A binder at this site on a Streptomyces helix-turn-helix transcriptional regulator had to cover exposed hydrophobic side chains on a largely helical surface, while also satisfying the backbone groups and charges scattered among them. The binder here was a nanobody, numbered sequentially along its chain. Every structure, gain, loss and neutral effect below is a computational estimate, not a measurement.

Target: MRPSASPYCPYCKLGEPERWDNETEWIRQGFLRIPDLTDRELEMFKEMTCGPSNEELGKRLGMTVRTVKFHLENMRGKLGGLSRVQTCLLAVHHRIATCPAGHV

Starting nanobody: DVQLVESGGGLVQAGGSLRLSCAASGFTFSGYLMYWGRQAPGKGREWVSFIDFRSIMEAYASSVKGRFTISRDNAKNTLYLQMNNLKPEDTALYYCAKISTSPSERVISWGQGTQVTVSS

Structure prediction before any mutation:
Amino acid sequence: MRPSASPYCPYCKLGEPERWDNETEWIRQGFLRIPDLTDRELEMFKEMTCGPSNEELGKRLGMTVRTVKFHLENMRGKLGGLSRVQTCLLAVHHRIATCPAGHV
Amino acid sequence: DVQLVESGGGLVQAGGSLRLSCAASGFTFSGYLMYWGRQAPGKGREWVSFIDFRSIMEAYASSVKGRFTISRDNAKNTLYLQMNNLKPEDTALYYCAKISTSPSERVISWGQGTQVTVSS
Repeated sequence: MRPSASPYCPYCKLGEPERWDNETEWIRQGFLRIPDLTDRELEMFKEMTCGPSNEELGKRLGMTVRTVKFHLENMRGKLGGLSRVQTCLLAVHHRIATCPAGHV
Repeated sequence: DVQLVESGGGLVQAGGSLRLSCAASGFTFSGYLMYWGRQAPGKGREWVSFIDFRSIMEAYASSVKGRFTISRDNAKNTLYLQMNNLKPEDTALYYCAKISTSPSERVISWGQGTQVTVSS
């Protein structure tokens, strides 16, 4: 329950907690699926926080672009069919959630 | 050594409640995402819920949302799962898990589990 007289938030329209829950549900469901990633998929997932291209991912991970596309498609399917943008956003949230100091 | 010890399971009638605990030792509990998973007889494992280290983000499988509540007490190194309105379908071995996301390797550590049996 949100407190009454809460400060204004441009993202959380006052009195609409159900809308906020619906708009963020894919993040929570993605988190439940992260443990199902293989070690290779998790390695790639953690590199997605900066929104890299497939070529950049390939360079960082020592993979061809074809191999990057293969792992990315499998990863996105496991995370609930997320778009590439959603996958990058989930990776940022995962980094925030796994940093003990709460850094971004 | 990492140790995760689950407790609080048992036999309960449908509609009842149970509270599971997971006592953690051998690592800095407050720095980790913690998960509850379950495995029903003859079925694969299912992740039921997770909570981040700041207790800001929690998630639930659709089958338990609204009935189960995850929480943690970092001062006591303990993870909890409050299970309300239990159904026979919730019958399973329940286990907690710590997931390390080190740069070179993911390590998943699990407890032995606590049995929950829900009779109709």

In the starting model, CDR1 and CDR2 covered target Phe31, Leu32 and the stretch from Ala97 to Pro100. Binder Tyr35, Trp47 and Ile99 surrounded target Pro35, while CDR3 reached target Asp39, Lys46 and His94.

With p.Val107Arg, the nanobody was predicted to grip the target better. This CDR3 valine had made no persistent contact, whereas arginine formed a salt bridge with target Asp39, hydrogen-bonded to the Leu37 backbone and lay against Leu42. It took the latter two contacts over from binder Arg106. Its reach and positive charge probably suited this acidic spot, and the variant became the current lead.

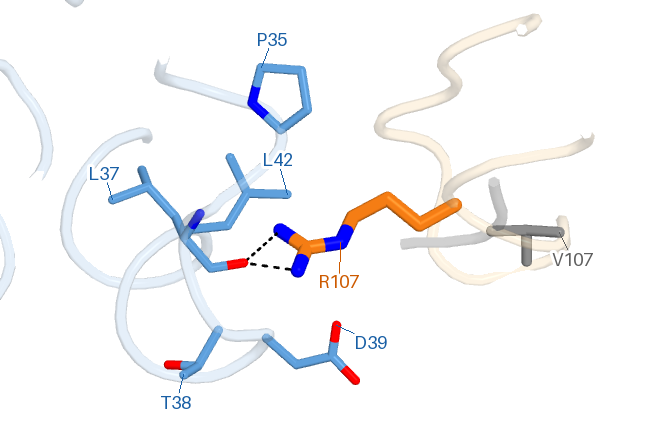
The p.Val107Arg site, with the old side chain in gray, the new one in orange, and target residues including Leu37, Asp39 and Leu42 in blue. Only one of the repeated predictions is pictured each time, with dashes for its possible hydrogen bonds; a bond that most other predictions lack is treated as absent in the text.

When p.Phe50Met/p.Ala59Trp was introduced into the current lead, predicted binding was greatly weakened. In CDR2, Phe50 had rested on target Phe31 and Leu32, and Ala59 on target Arg28. The variant could not be placed reliably, so lost aromatic packing and crowding by tryptophan both remained possible causes.

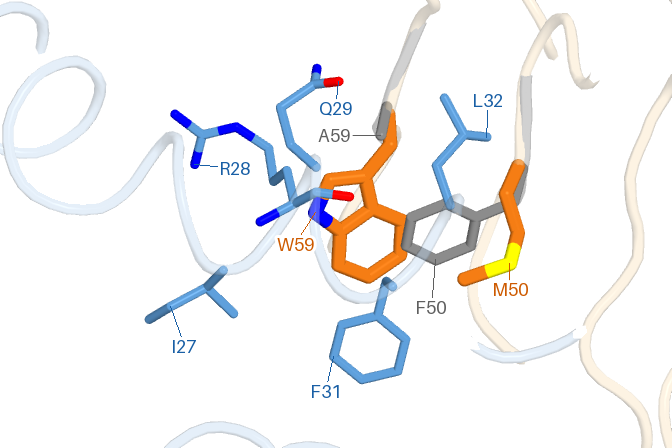
The p.Phe50Met/p.Ala59Trp variant laid onto the earlier pose, near target Arg28, Phe31 and Leu32.

The mutation p.Tyr35Ile was a large loss for computed binding. Tyr35, in CDR1, had hydrogen-bonded to the backbone of target Phe31 and touched Leu32 and Pro35. No dependable pose emerged, but isoleucine has neither the ring nor the hydroxyl that presumably supported those contacts.

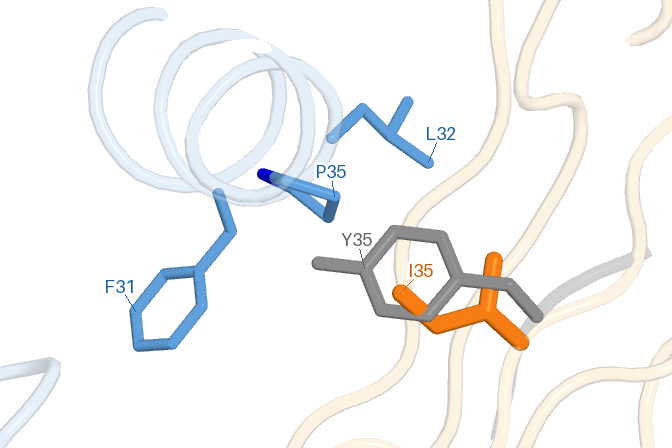
The p.Tyr35Ile site with target Phe31, Leu32 and Pro35.

Once p.Tyr35Leu/p.Phe53Tyr was introduced, the nanobody became a far weaker predicted binder. This removed the Tyr35 hydroxyl and added one to the CDR2 ring beside target Ala97. The binding geometry was uncertain, and this variant alone could not separate the two effects.

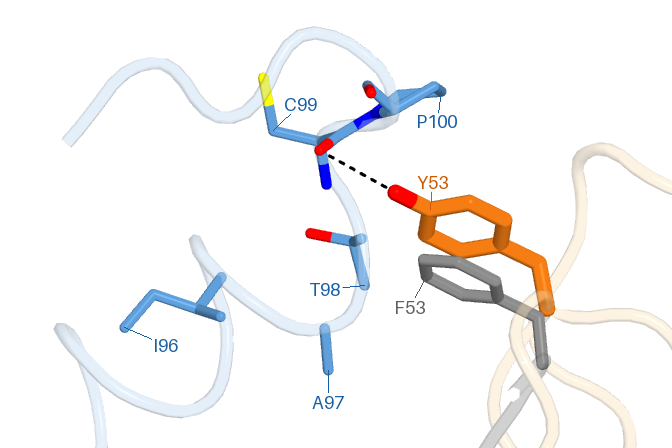
The p.Phe53Tyr part of the pair, with target Ile96 through Pro100.

With p.Tyr35Arg, the modelled grip was worse. Arginine hydrogen-bonded to the backbone of target Phe31 and Leu32 and still met Pro35, although binder Leu33 lost contact with target Thr98. Backbone hydrogen bonding was apparently not enough to replace the fit of a rigid, neutral ring.

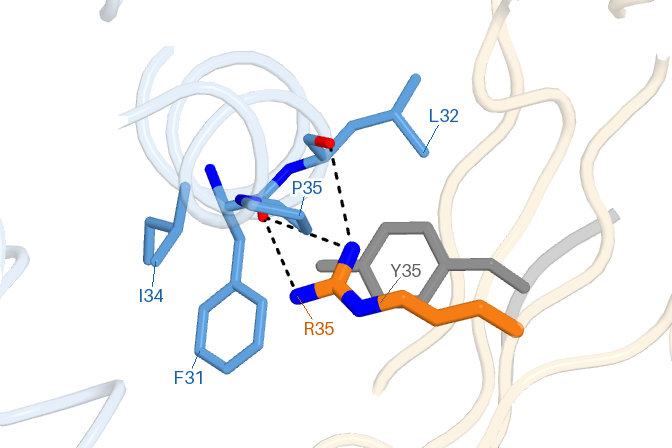
The p.Tyr35Arg site with target Phe31, Leu32, Ile34 and Pro35.

When p.Tyr35Asp/p.Arg107His went into the current lead, predicted binding fell sharply. No trustworthy pose was found. Aspartate would put a charge beside hydrophobic target residues, and the shorter, mostly neutral histidine would probably give up the salt bridge to target Asp39. Either could have contributed.

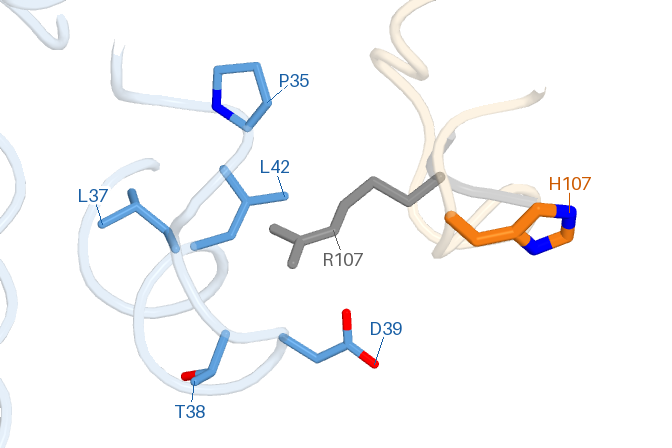
The p.Arg107His part of the variant, laid onto the earlier pose near target Leu37, Asp39 and Leu42.

The pair p.Tyr35Ala/p.Ile108Leu was a large predicted loss. It stripped away the tyrosine ring and reshaped a CDR3 residue that had only grazed target Pro35. The complex was too uncertain to show any new contacts.

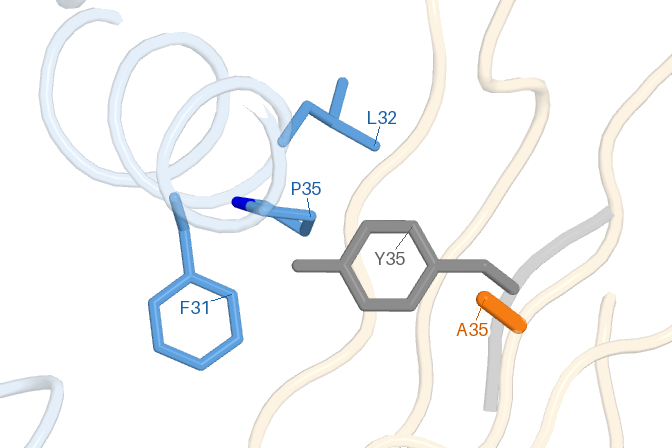
The p.Tyr35Ala part of the pair, with target Phe31, Leu32 and Pro35.

Once p.Tyr35Val was introduced, the nanobody was computed to bind far more weakly. As with isoleucine, there was no convincing pose. A short, branched side chain probably could not span the distance to the backbone of target Phe31.

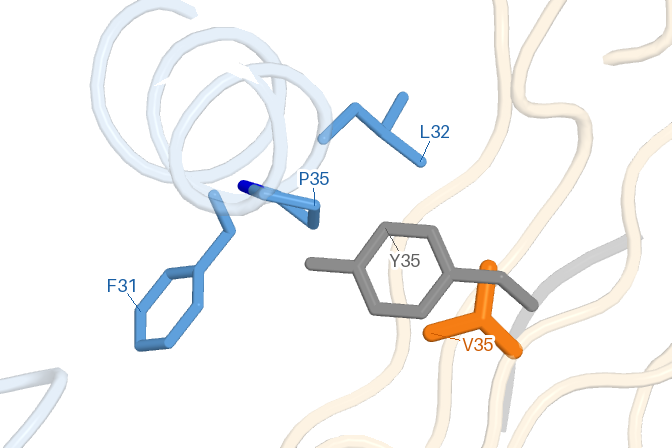
The p.Tyr35Val site with target Phe31, Leu32 and Pro35.

With p.Phe53Tyr alone, the predicted grip was about the same, and the mutation was not kept. Either ring leaned on target Ala97, and the hydroxyl found no partner. This pointed to p.Tyr35Leu as the likely liability in the earlier pair.

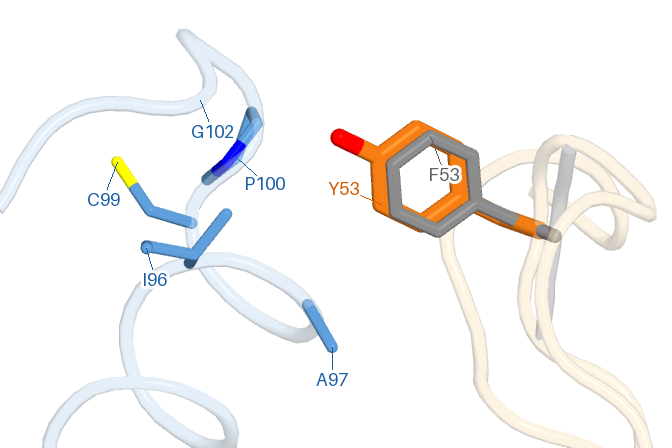
The p.Phe53Tyr site with target Ala97, Cys99 and Pro100.

When p.Thr101Asn was introduced, computed binding was essentially unchanged. In CDR3, threonine had touched target Leu42, Lys46 and His94. Asparagine kept the backbone hydrogen bond to Lys46 and traded that packing for hydrogen bonds to target His94 and Thr98. Polar groups must shed water to pair up, which may explain the even trade. The current lead retained threonine.

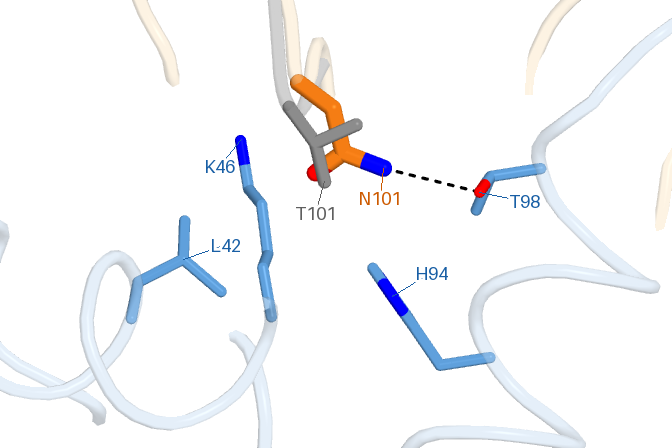
The p.Thr101Asn site with target Leu42, Lys46, His94 and Thr98.

On its own, p.Tyr35Ala was a loss for predicted binding. Alanine held no lasting contact, and new interactions from binder Lys65 to target Glu25 and from binder Arg107 to the target Pro35 backbone did not compensate. The loss was smaller than with p.Tyr35Ala/p.Ile108Leu, suggesting that the leucine had added a cost there.

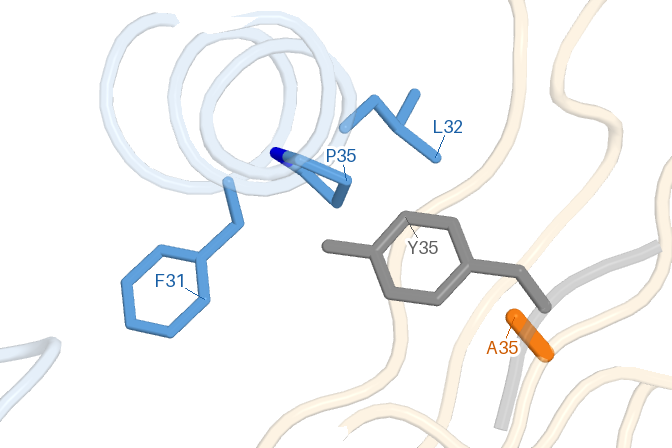
The p.Tyr35Ala site with target Phe31, Leu32 and Pro35.

Once p.Phe50Arg was introduced, the nanobody became a much weaker binder in the calculations. It had no well-defined pose, but a charge would plausibly be poorly tolerated where the phenyl ring had met target Phe31 and Leu32.

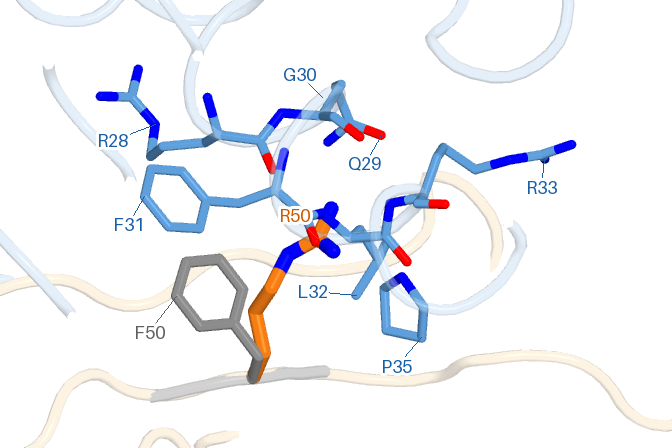
The p.Phe50Arg variant laid onto the earlier pose, near target Arg28, Phe31 and Leu32.

With p.Ile99Tyr, the nanobody was predicted to hold the target better. This CDR3 isoleucine had reached only target Pro35, while tyrosine also contacted Ile34 and His94 and hydrogen-bonded to the histidine. Elsewhere, binder Leu33 gained target Ala97 and binder Ile108 gained Pro35, while binder Phe50 lost Leu32 and binder Thr101 lost its bond to Lys46. The longer side chain seemed to help by bridging two target segments, and this became the current lead.

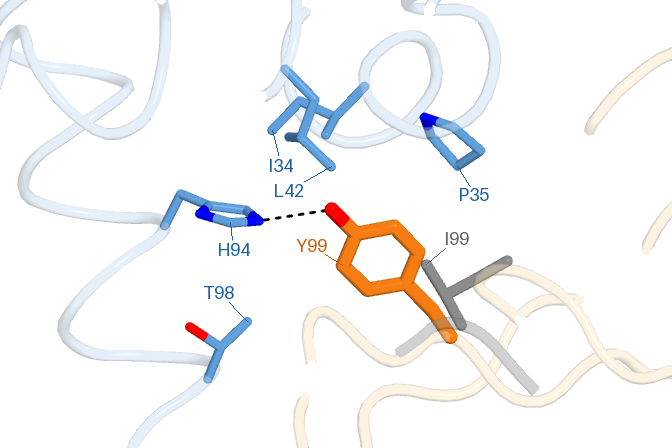
The p.Ile99Tyr site with target Ile34, Pro35 and His94.

When p.Ala59Leu was added, modelled binding was weakened. Leucine kept alanine's contact with target Arg28 and added Phe31, but binder Met57 lost target Ile27 and Arg28, and framework Lys65 switched its salt bridge from target Glu25 to Asp21. The extra bulk may have displaced its neighbours.

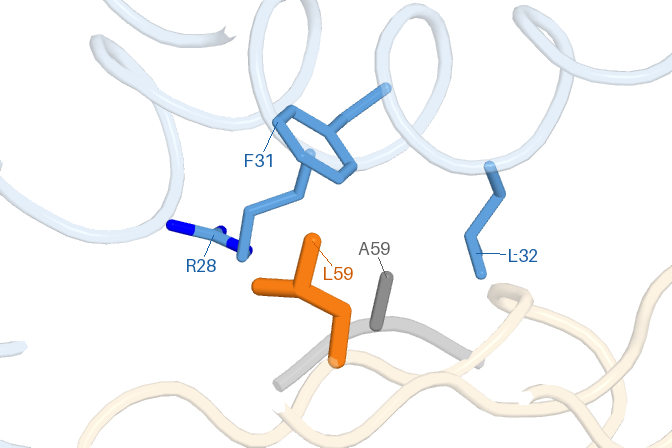
The p.Ala59Leu site with target Arg28, Phe31 and Leu32.

The mutation p.Phe53Trp was predicted to be binding-neutral and was not carried forward. Phenylalanine had sat against target Ala97 and Pro100, whereas tryptophan hydrogen-bonded to the Ala97 backbone and touched target Gly102. This position seemed to accept different aromatic rings about equally.

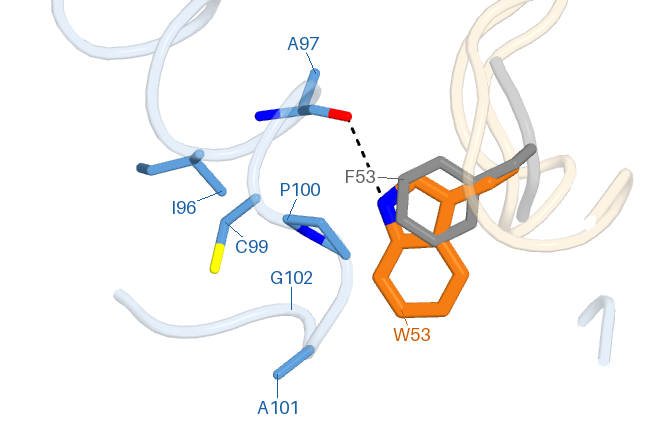
The p.Phe53Trp site with target Ala97, Pro100 and Gly102.

Once p.Leu33Ala was introduced, the nanobody became a tighter predicted binder and the current lead. The CDR1 leucine had contacted target Phe31, Ala97 and Thr98, and alanine only brushed the last two. However, binder Tyr35, Asp52 and Phe53 gained packing against target Phe31, Ala97 and Cys99, respectively. Binder Met57 lost target Ile27, and binder Tyr99 lost target Ile34 and Pro35. Trimming may have let neighbours settle closer, though these mixed changes did not fully explain the gain.

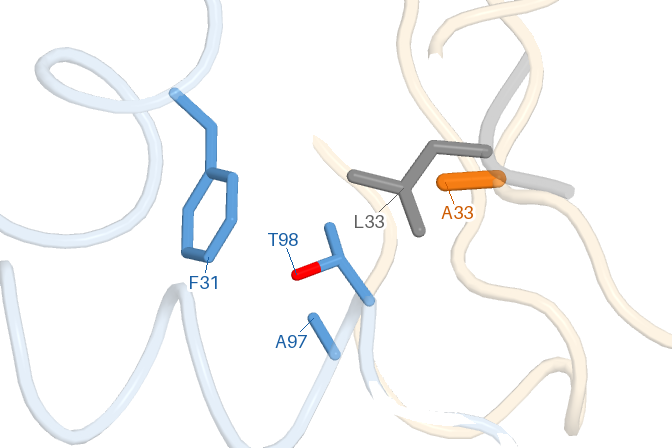
The p.Leu33Ala site with target Phe31, Ala97 and Thr98.

With p.Gly31Asp/p.Thr101Pro, the predicted grip improved, and both mutations were kept. In CDR1, Asp31 rested against target Pro100, which glycine had scarcely reached. Binder Pro101 retained the His94 contact and the backbone hydrogen bond to target Lys46 that threonine showed in the current lead, while trading packing against Lys46 for Thr98. Binder Tyr99 and Arg107 both gained contact with target Pro35. Proline may have stiffened CDR3 in a useful shape, but neither mutation was tested alone.

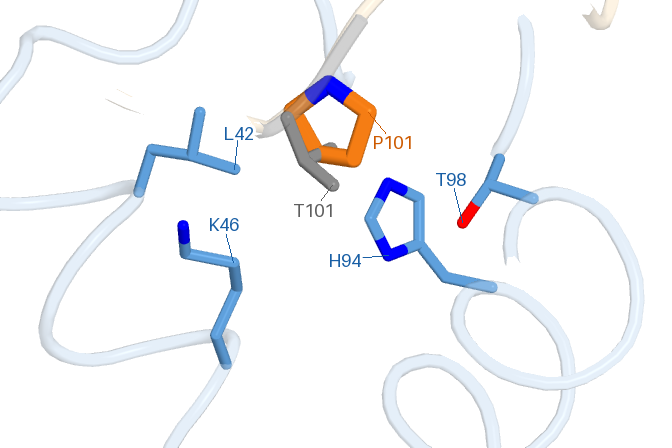
The p.Thr101Pro part of the pair, with target Lys46, His94 and Thr98.

The best design overall was p.Gly31Asp/p.Leu33Ala/p.Ile99Tyr/p.Thr101Pro/p.Val107Arg. It was predicted to bind far better than the start, with a confidently modelled interface.

Final nanobody: DVQLVESGGGLVQAGGSLRLSCAASGFTFSDYAMYWGRQAPGKGREWVSFIDFRSIMEAYASSVKGRFTISRDNAKNTLYLQMNNLKPEDTALYYCAKYSPSPSERRISWGQGTQVTVSS

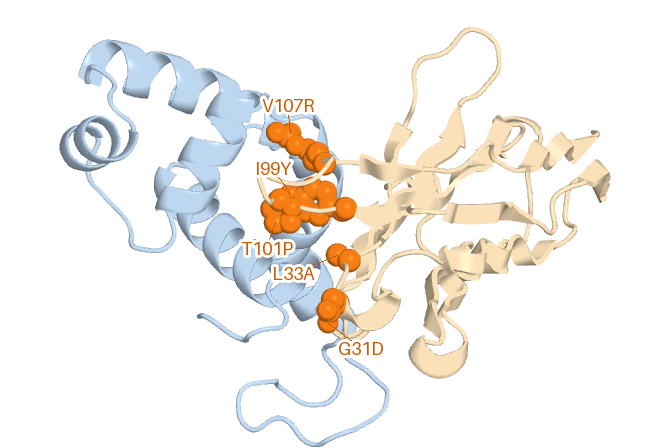
The whole final complex, with the target in pale blue, the binder in pale orange and side chains that differ from the start as orange spheres.

For this target, the predictions favored an aromatic core over target Phe31, Leu32 and Pro35, supplied by binder Tyr35 and Phe50 alongside the unvaried Trp47. In CDR3, they favored a tyrosine at 99 that could hydrogen-bond to target His94, and an arginine at 107 that could pair with target Asp39 and the nearby backbone. Binder positions 33 and 59 did best with alanine, position 53 accepted any of the aromatic rings tried, and Asp31 and Pro101 were supported only as a pair.

The predictions argued against replacing binder Tyr35, putting a positive charge at 50 or adding bulk at 59. An extra hydrogen bond alone did not reliably improve computed binding, so each new contact had to be weighed against what that residue and its neighbours gave up.